The starting design is a 122-residue nanobody against NrdH-redoxin from Desulfosporosinus.

Target sequence: MKHEVIMYTLPLCPYCARAKRFLSSKGILFTEKNILFPGHFKEMRKVTDQIGVPITVVGERILTRFSSAEYEEVFQSK

Starting design: QVQLVETGGGLVQAGGSLRLSCAASGNLSSFILLGWYRQAPGKQRELVAAISLGLITDYADSVQGRFTISRDNAKNAVYLQMNSLTPEDTAVYFCNAVRVAPGGLGNLEEYWGQGTQVTVSS

A model of the two together, with the target as the first chain:
Amino acid sequence: MKHEVIMYTLPLCPYCARAKRFLSSKGILFTEKNILFPGHFKEMRKVTDQIGVPITVVGERILTRFSSAEYEEVFQSK
Amino acid sequence: QVQLVETGGGLVQAGGSLRLSCAASGNLSSFILLGWYRQAPGKQRELVAAISLGLITDYADSVQGRFTISRDNAKNAVYLQMNSLTPEDTAVYFCNAVRVAPGGLGNLEEYWGQGTQVTVSS
């Protein structure tokens, strides 16, 4: 079943740019939450103890940084 | 390593004001988020106020309109002005700072101060 995709990001973050490009190239819709808005950072801290961006939340999966292998595994159409 | 040191806590009567200061050993202009958290006895630590590098602020509902967070990069400090204090504001207040880690790939570093006690008597 498809899940809402939320990505917590910063401007000028290389891994964030790569993660966004990956999702866009696959036609996957996502909500971007820039953590320069402190409310978005507060949300991110509630869902993970990880300290870094991007954080991509899809269902119960939480993806940190960017690994093309991990993203391919998670976002395969199955 | 960055160290954060809070000052300005103490005992104050209800209705009074305090100004908390947080001095950093590093350059505050490198921090993307700065904030004040508080923890009352038996409660979880909660965000009180935060300010981003872009000067976007967020406040807990319970302090909105009474507290003001600010940053002064020239003095390398962040402040919390607390007005109209009530006994419910009694807590240990912690300074928090977040920056992009050296290497710049999206990793963040988070720093906490030791805390300063604020006690508001009726």
């Amino acid at each position: 079943m498809k899940h809402e995709v939320i990505m917590y990001t910063l401007p000028l973050c290389p891994y964030c740019a790569r993660a966004k490009r990956f999702l866009s190239s696959k036609g996957i819709l996502f909500t971007e939450k820039n953590i320069l808005f402190p409310g978005h950072f507060k949300e991110m801290r509630k869902v993970t103890d990880q300290i870094g961006v991007p954080i991509t939340v899809v269902g119960e999966r939480i993806l940190t940084r960017f690994s093309s292998a991990e993203y391919e595994e998670v976002f395969q159409s199955k | 390593q960055v160290q954060l040191v809070e000052t300005g806590g103490g005992l104050v009567q209800a209705g009074g004001s305090l100004r908390l200061s947080c001095a950093a050993s590093g350059n505050l202009s490198s921090f993307i988020l700065l904030g004040w958290y508080r923890q009352a006895p038996g409660k979880q630590r909660e965000l009180v106020a935060a300010i981003s590098l872009g000067l976007i602020t967020d406040y807990a509902d319970s302090v909105q309109g009474r507290f003001t967070i600010s940053r002064d990069n020239a003095k390398n400090a962040v402040y919390l002005q607390m007005n109209s204090l009530t006994p419910e504001d009694t807590a240990v207040y912690f300074c928090n700072a977040v920056r992009v880690a050296p290497g710049g790939l999206g990793n963040l570093e988070e720093y906490w101060g030791q805390g300063t006690q604020v006690t508001v008597s009726s």

Every structure and binding outcome here is computed rather than measured. Numbering is sequential along each chain, not an antibody scheme.

The binder's CDR1 and CDR2 rest on target Leu10, Leu36, Phe37, Pro38 and Phe41, while its framework reaches target Lys42 and Arg45. CDR3 runs from target Pro14 and Tyr15 along Ile51 to Val53, and makes polar contacts with target Arg45 and Arg65.

## Val100Phe and Leu108Met

In CDR3, Val100 grazes target Leu10, while Leu108 packs against target Ile51 and Gly52 and hydrogen-bonds to Ile51, backbone to backbone. This variant is predicted to bind more weakly than the starting design. It has no reliable pose, so the cause is unclear.

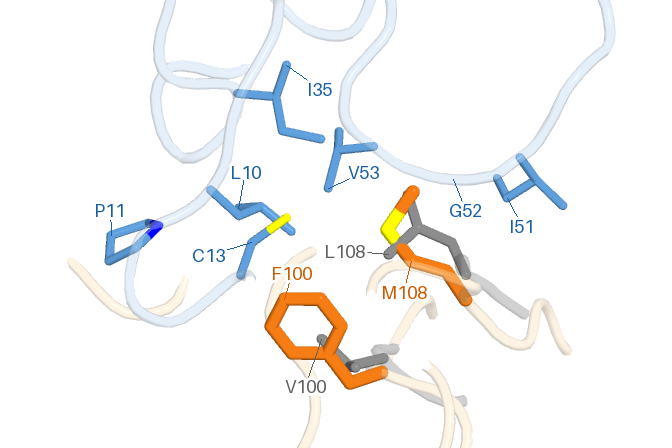
Val100Phe and Leu108Met near target Leu10, Ile51 and Gly52, with old side chains gray, new ones orange and target residues blue. The close-ups each come from a single predicted structure, whose polar contacts are dashed; the text follows the consensus of the predictions, so the two can differ.

## Val100Pro and Asn107Gly

Val100 changes along with Asn107, which hydrogen-bonds to target Arg65. If you make both changes, predicted binding stays about the same. Pro100 makes no lasting contact and Gly107 only brushes target Ile51 and Gly52, suggesting that the neutral hydrogen bond is worth little.

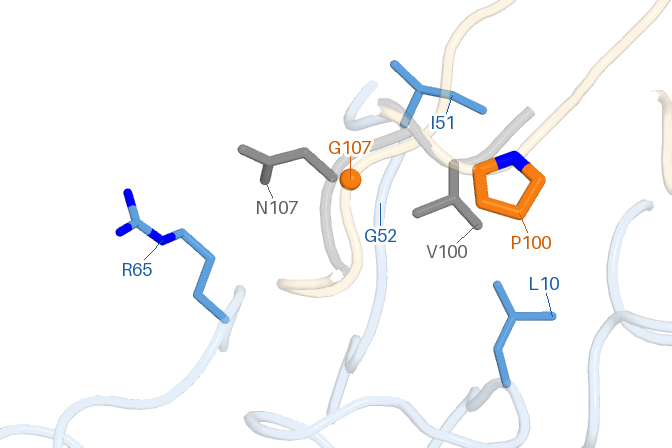
Val100Pro and Asn107Gly with target Leu10, Ile51, Gly52 and Arg65.

## Ile56Trp and Gly106Val

Ile56 in CDR2 lies against target Phe37 and Pro38, and Gly106 in CDR3 pairs its backbone with target Val53. The predicted interface is worse than that of the best design so far. No dependable pose emerges; either larger side chain could be crowding the target.

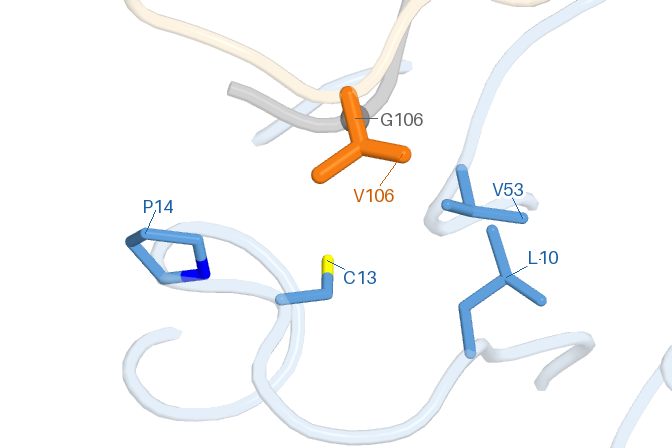
Gly106Val with target Cys13, Pro14 and Val53.

## Asn96Gln and Leu105Arg

In CDR3, Asn96 skims target Arg45, and Leu105 covers target Pro14 and Tyr15. Set against the best design so far, the variant is expected to bind about equally. Gln96 lightly touches target Phe41 and Arg45, and binder Tyr37 loses its hydrogen bond to Arg45. Arg105 packs on target Tyr15 and Arg65 despite the like charge, so leucine seems dispensable here.

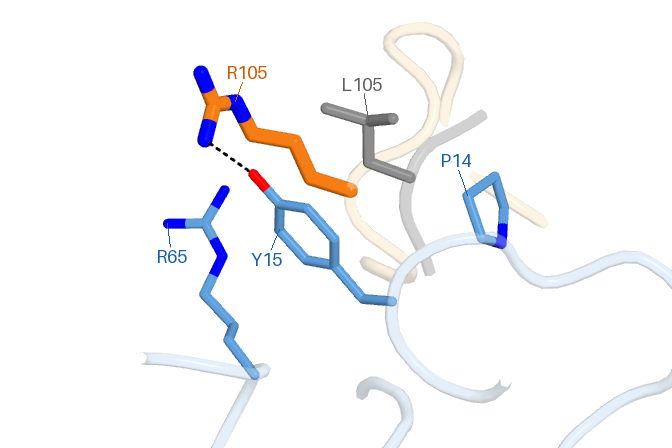
Leu105Arg with target Pro14, Tyr15 and Arg65.

## Ser52Thr and Thr57Gln

In CDR2, Ser52 hydrogen-bonds to the backbone of target Leu36, while Thr57 has no regular contact. This variant is a weaker predicted binder. Its placement is uncertain, leaving no contacts to explain the drop.

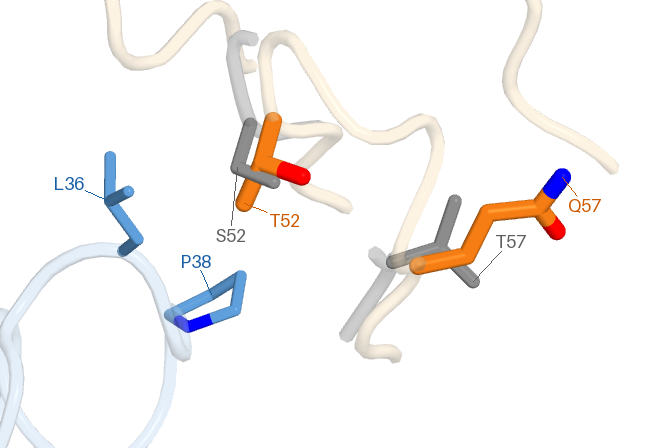
Ser52Thr and Thr57Gln with target Leu36 and Pro38.

## Asn107Trp

Asn107, the hydrogen-bond partner of target Arg65, becomes a large aromatic. The variant is modelled to bind about as strongly as the best design so far. Trp107 leans on target Gln50 and Arg65, perhaps trading the bond for packing of similar value.

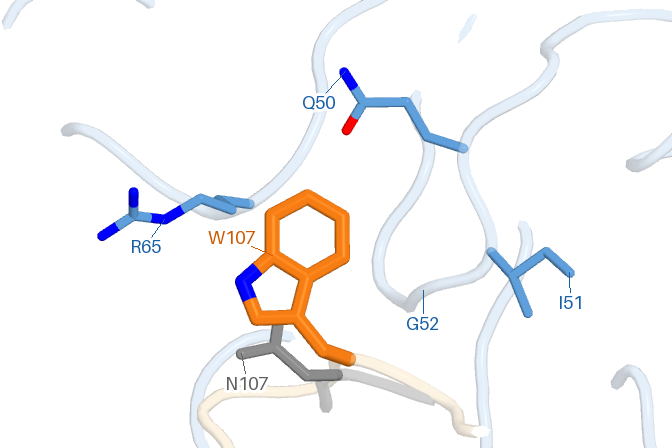
Asn107Trp with target Gln50 and Arg65.

## Asn107Asp

The amide facing target Arg65 becomes a carboxylate of similar shape. With this change, predicted binding goes up. Asp107 forms a salt bridge with Arg65, and binder Leu105 gains a backbone hydrogen bond to target Tyr15. Opposite charge probably anchors the loop better than the neutral residues tried. Asn107Asp is carried forward.

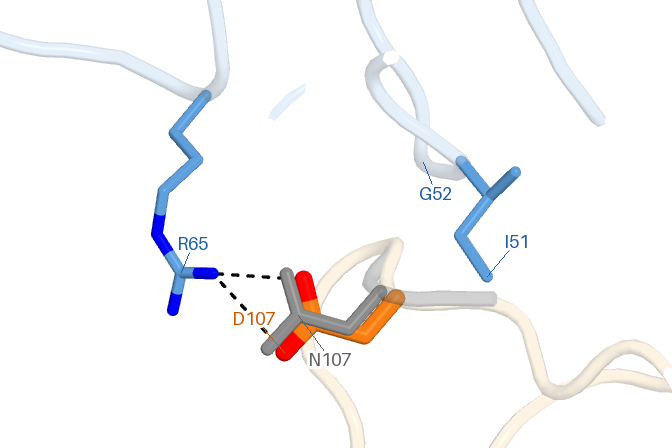
Asn107Asp with target Ile51, Gly52 and Arg65.

## Leu108Pro

Leu108 holds target Ile51 and Gly52 through packing and a backbone hydrogen bond. The computed interface is far worse than that of the best design so far. Pro108, which has no amide hydrogen, loses that bond and packs on target Leu10, Ile51 and Val53. Elsewhere, the binder gains contacts around target Gly39 to Lys42, but its Ala50, Ser52 and Val98 lose theirs. The rigid ring likely reshapes CDR3 and shifts the whole binder.

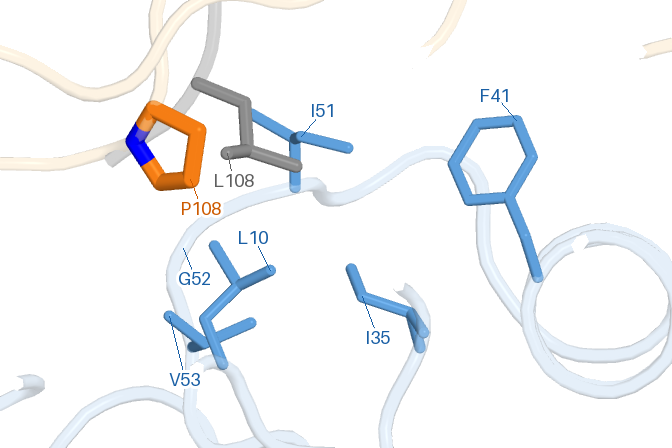
Leu108Pro with target Leu10, Ile51, Gly52 and Val53.

## Asp107Asn and Glu110Leu

Asp107 forms a salt bridge with target Arg65. Glu110, also in CDR3, forms one with target Arg45 and packs against Ile51. Next to the best design so far, the variant is predicted to bind far more weakly. It finds no convincing pose. Since the starting design docks with Asn107, losing Glu110 probably adds to the cost of the reversion.

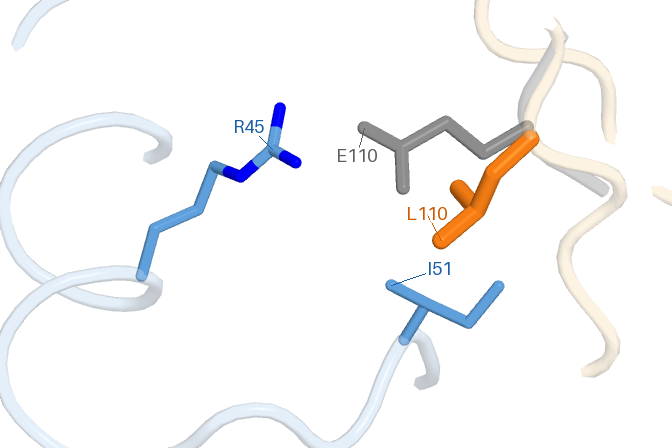
Glu110Leu with target Arg45 and Ile51, the variant laid onto the earlier design's pose.

## Gly106Val and Leu108Val

Gly106 and Leu108 bond to the backbone of target Val53 and Ile51, respectively. This variant is a far weaker predicted binder. Its position on the target is unresolved. Branching close to the backbone may obstruct the pairing, though neither change is tested alone.

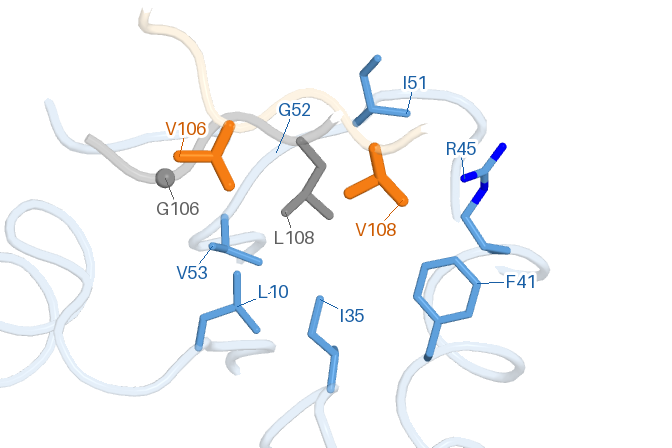
Gly106Val and Leu108Val with target Ile51, Gly52 and Val53.

## Ala101Val and Leu105Gly

In CDR3, Ala101 makes no consistent contact, while Leu105 packs on target Pro14 and Tyr15 and bonds to the Tyr15 backbone. The variant is predicted to bind more strongly than the best design so far. Val101 stays clear of the target, and Gly105 keeps only the backbone bond. Glycine may let the loop settle more easily, but the contacts do not explain the gain. Both changes are carried forward.

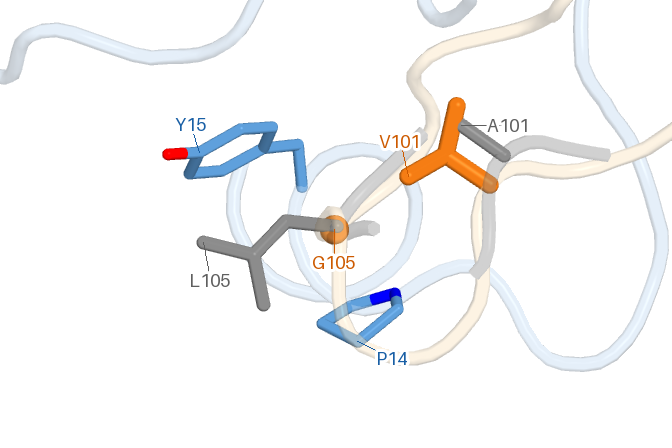
Ala101Val and Leu105Gly with target Pro14 and Tyr15.

## Gly106Ala

Gly106, paired with the backbone of target Val53, gains a methyl group. If you make this change, predicted binding falls sharply. Ala106 keeps that pairing and packs against Val53, but binder Gly105 loses its bond to target Tyr15. Even a small side chain seems to displace the loop, consistent with both Gly106Val variants.

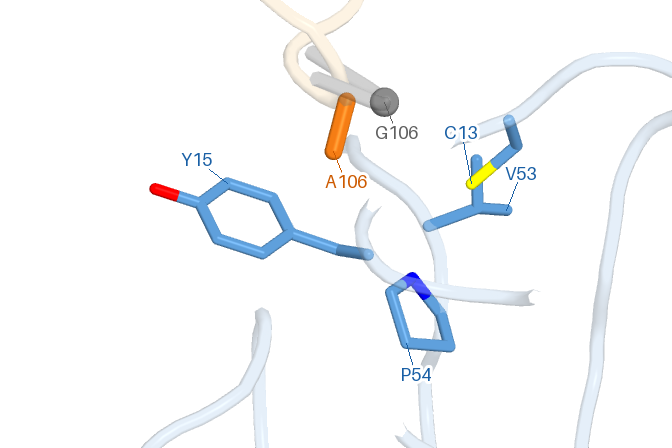
Gly106Ala with target Cys13, Tyr15, Val53 and Pro54.

## Ala50Thr and Leu53Ile

In CDR2, Ala50 sits against target Pro38, and Leu53 has no stable contact. The predicted interface is better than that of the best design so far. Thr50 stays on Pro38, and Ile53 just reaches target Leu36. Binder Asp58 gains packing on target Gly39, and binder Tyr59 a backbone hydrogen bond to target Lys42. Binder Leu33 leaves Pro38, Val98 leaves target Phe41, and Leu108 loses its backbone bond. The pair may seat CDR2 more favorably, and both changes are carried forward.

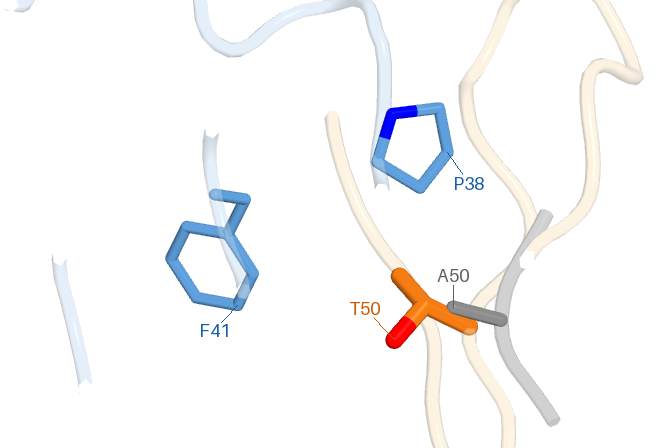
Ala50Thr with target Pro38 and Phe41.

## Ser29Ala and Thr57Glu

Ser29 in CDR1 makes no persistent contact, and Thr57 now grazes target Pro38. The variant and the best design so far are expected to bind about the same. Ala29 and Glu57 leave this picture unchanged, probably because both are peripheral.

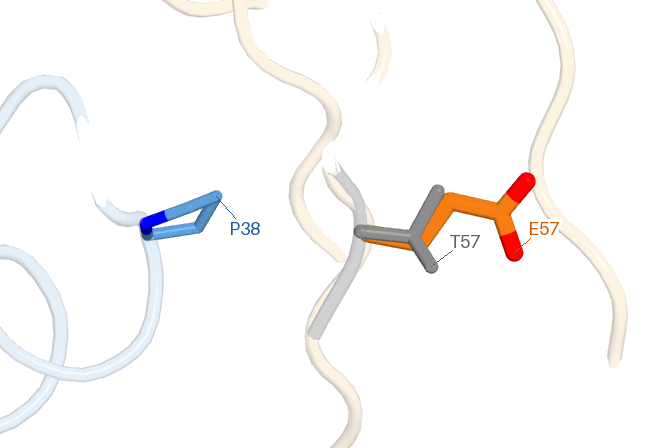
Thr57Glu with target Pro38.

## Ser30Arg and Leu34Val

Neither CDR1 residue, Ser30 or Leu34, regularly touches the target. This variant is about an equally effective binder in the predictions. The new side chains also stay clear. Binder Leu33 regains target Pro38 and Leu108 regains its backbone bond, apparently to little benefit.

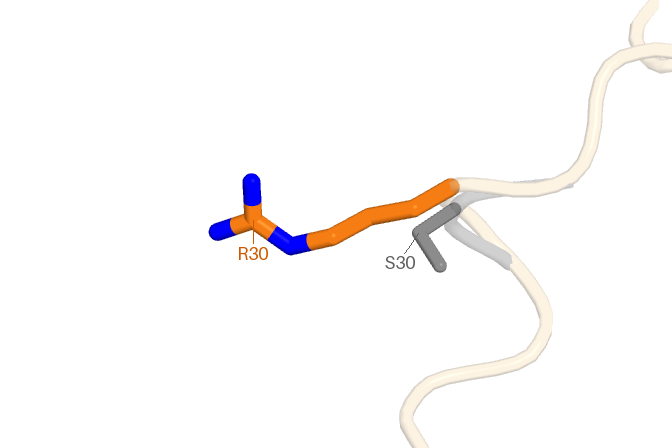
Ser30Arg, with no target residue close enough to be drawn.

## Thr50Ala and Asp107Pro

Thr50 rests on target Pro38, and Asp107 pairs with target Arg65. The variant is predicted to bind far more weakly than the best design so far. Ala50 still meets Pro38, but Pro107 only skims target Ile51 to Val53. The binder recovers some packing on target Leu36, Pro38 and Phe41 while losing contacts with Gly39 and Lys42. The missing salt bridge and a stiffer loop plausibly contribute, though the reversion may too.

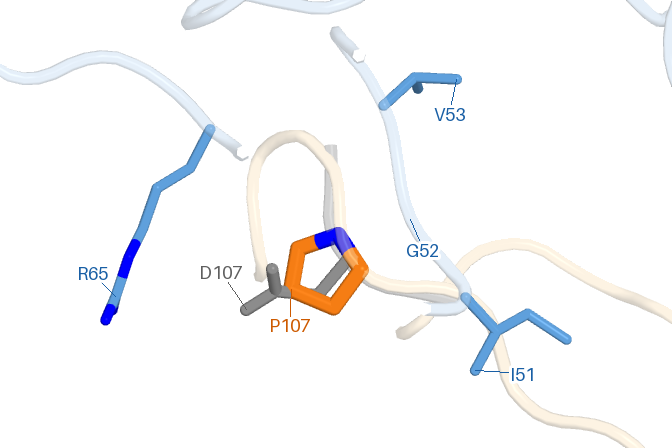
Thr50Ala and Asp107Pro variant, showing Asp107Pro with target Ile51, Gly52, Val53 and Arg65.

## The final design

The best design overall carries Ala50Thr, Leu53Ile, Ala101Val, Leu105Gly and Asn107Asp. It is predicted to bind far better than the start, with moderate confidence in the modelled interface.

Final sequence: QVQLVETGGGLVQAGGSLRLSCAASGNLSSFILLGWYRQAPGKQRELVATISIGLITDYADSVQGRFTISRDNAKNAVYLQMNSLTPEDTAVYFCNAVRVVPGGGGDLEEYWGQGTQVTVSS

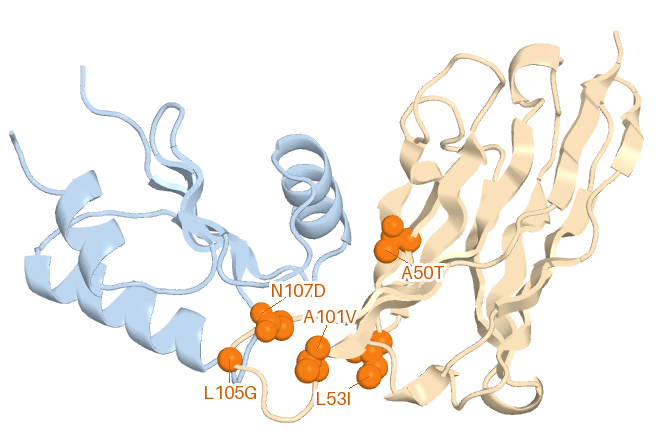
The final complex, with the target pale blue, the binder pale orange and side chains that differ from the start as orange spheres.

## What this target wants

The predictions favor acidic binder residues facing the target's basic ones: Asp107 at Arg65, Glu110 at Arg45 and, in the final model, Asp58 at Lys42. Asp107 has the most direct support.

They also favor close backbone contact in CDR3, with Gly105 bonding to target Tyr15 and Gly106 to target Val53. Position 106 appears to need glycine, whereas 105 is more tolerant. Leucine at 108 suits target Ile51 and Gly52, even without its backbone bond.

Around target Pro38, the favored design uses compact Thr50 and Ser52 with hydrophobic Ile56. Binder Ile32 and Leu33 cover target Leu10, Leu36 and Phe41, while framework Tyr37 and Leu47 meet target Arg45 and Lys42; these binder positions remain untested.

The predictions argue against any side chain at 106, proline at 108 and probably 107, and removing the acids at 107 and 110.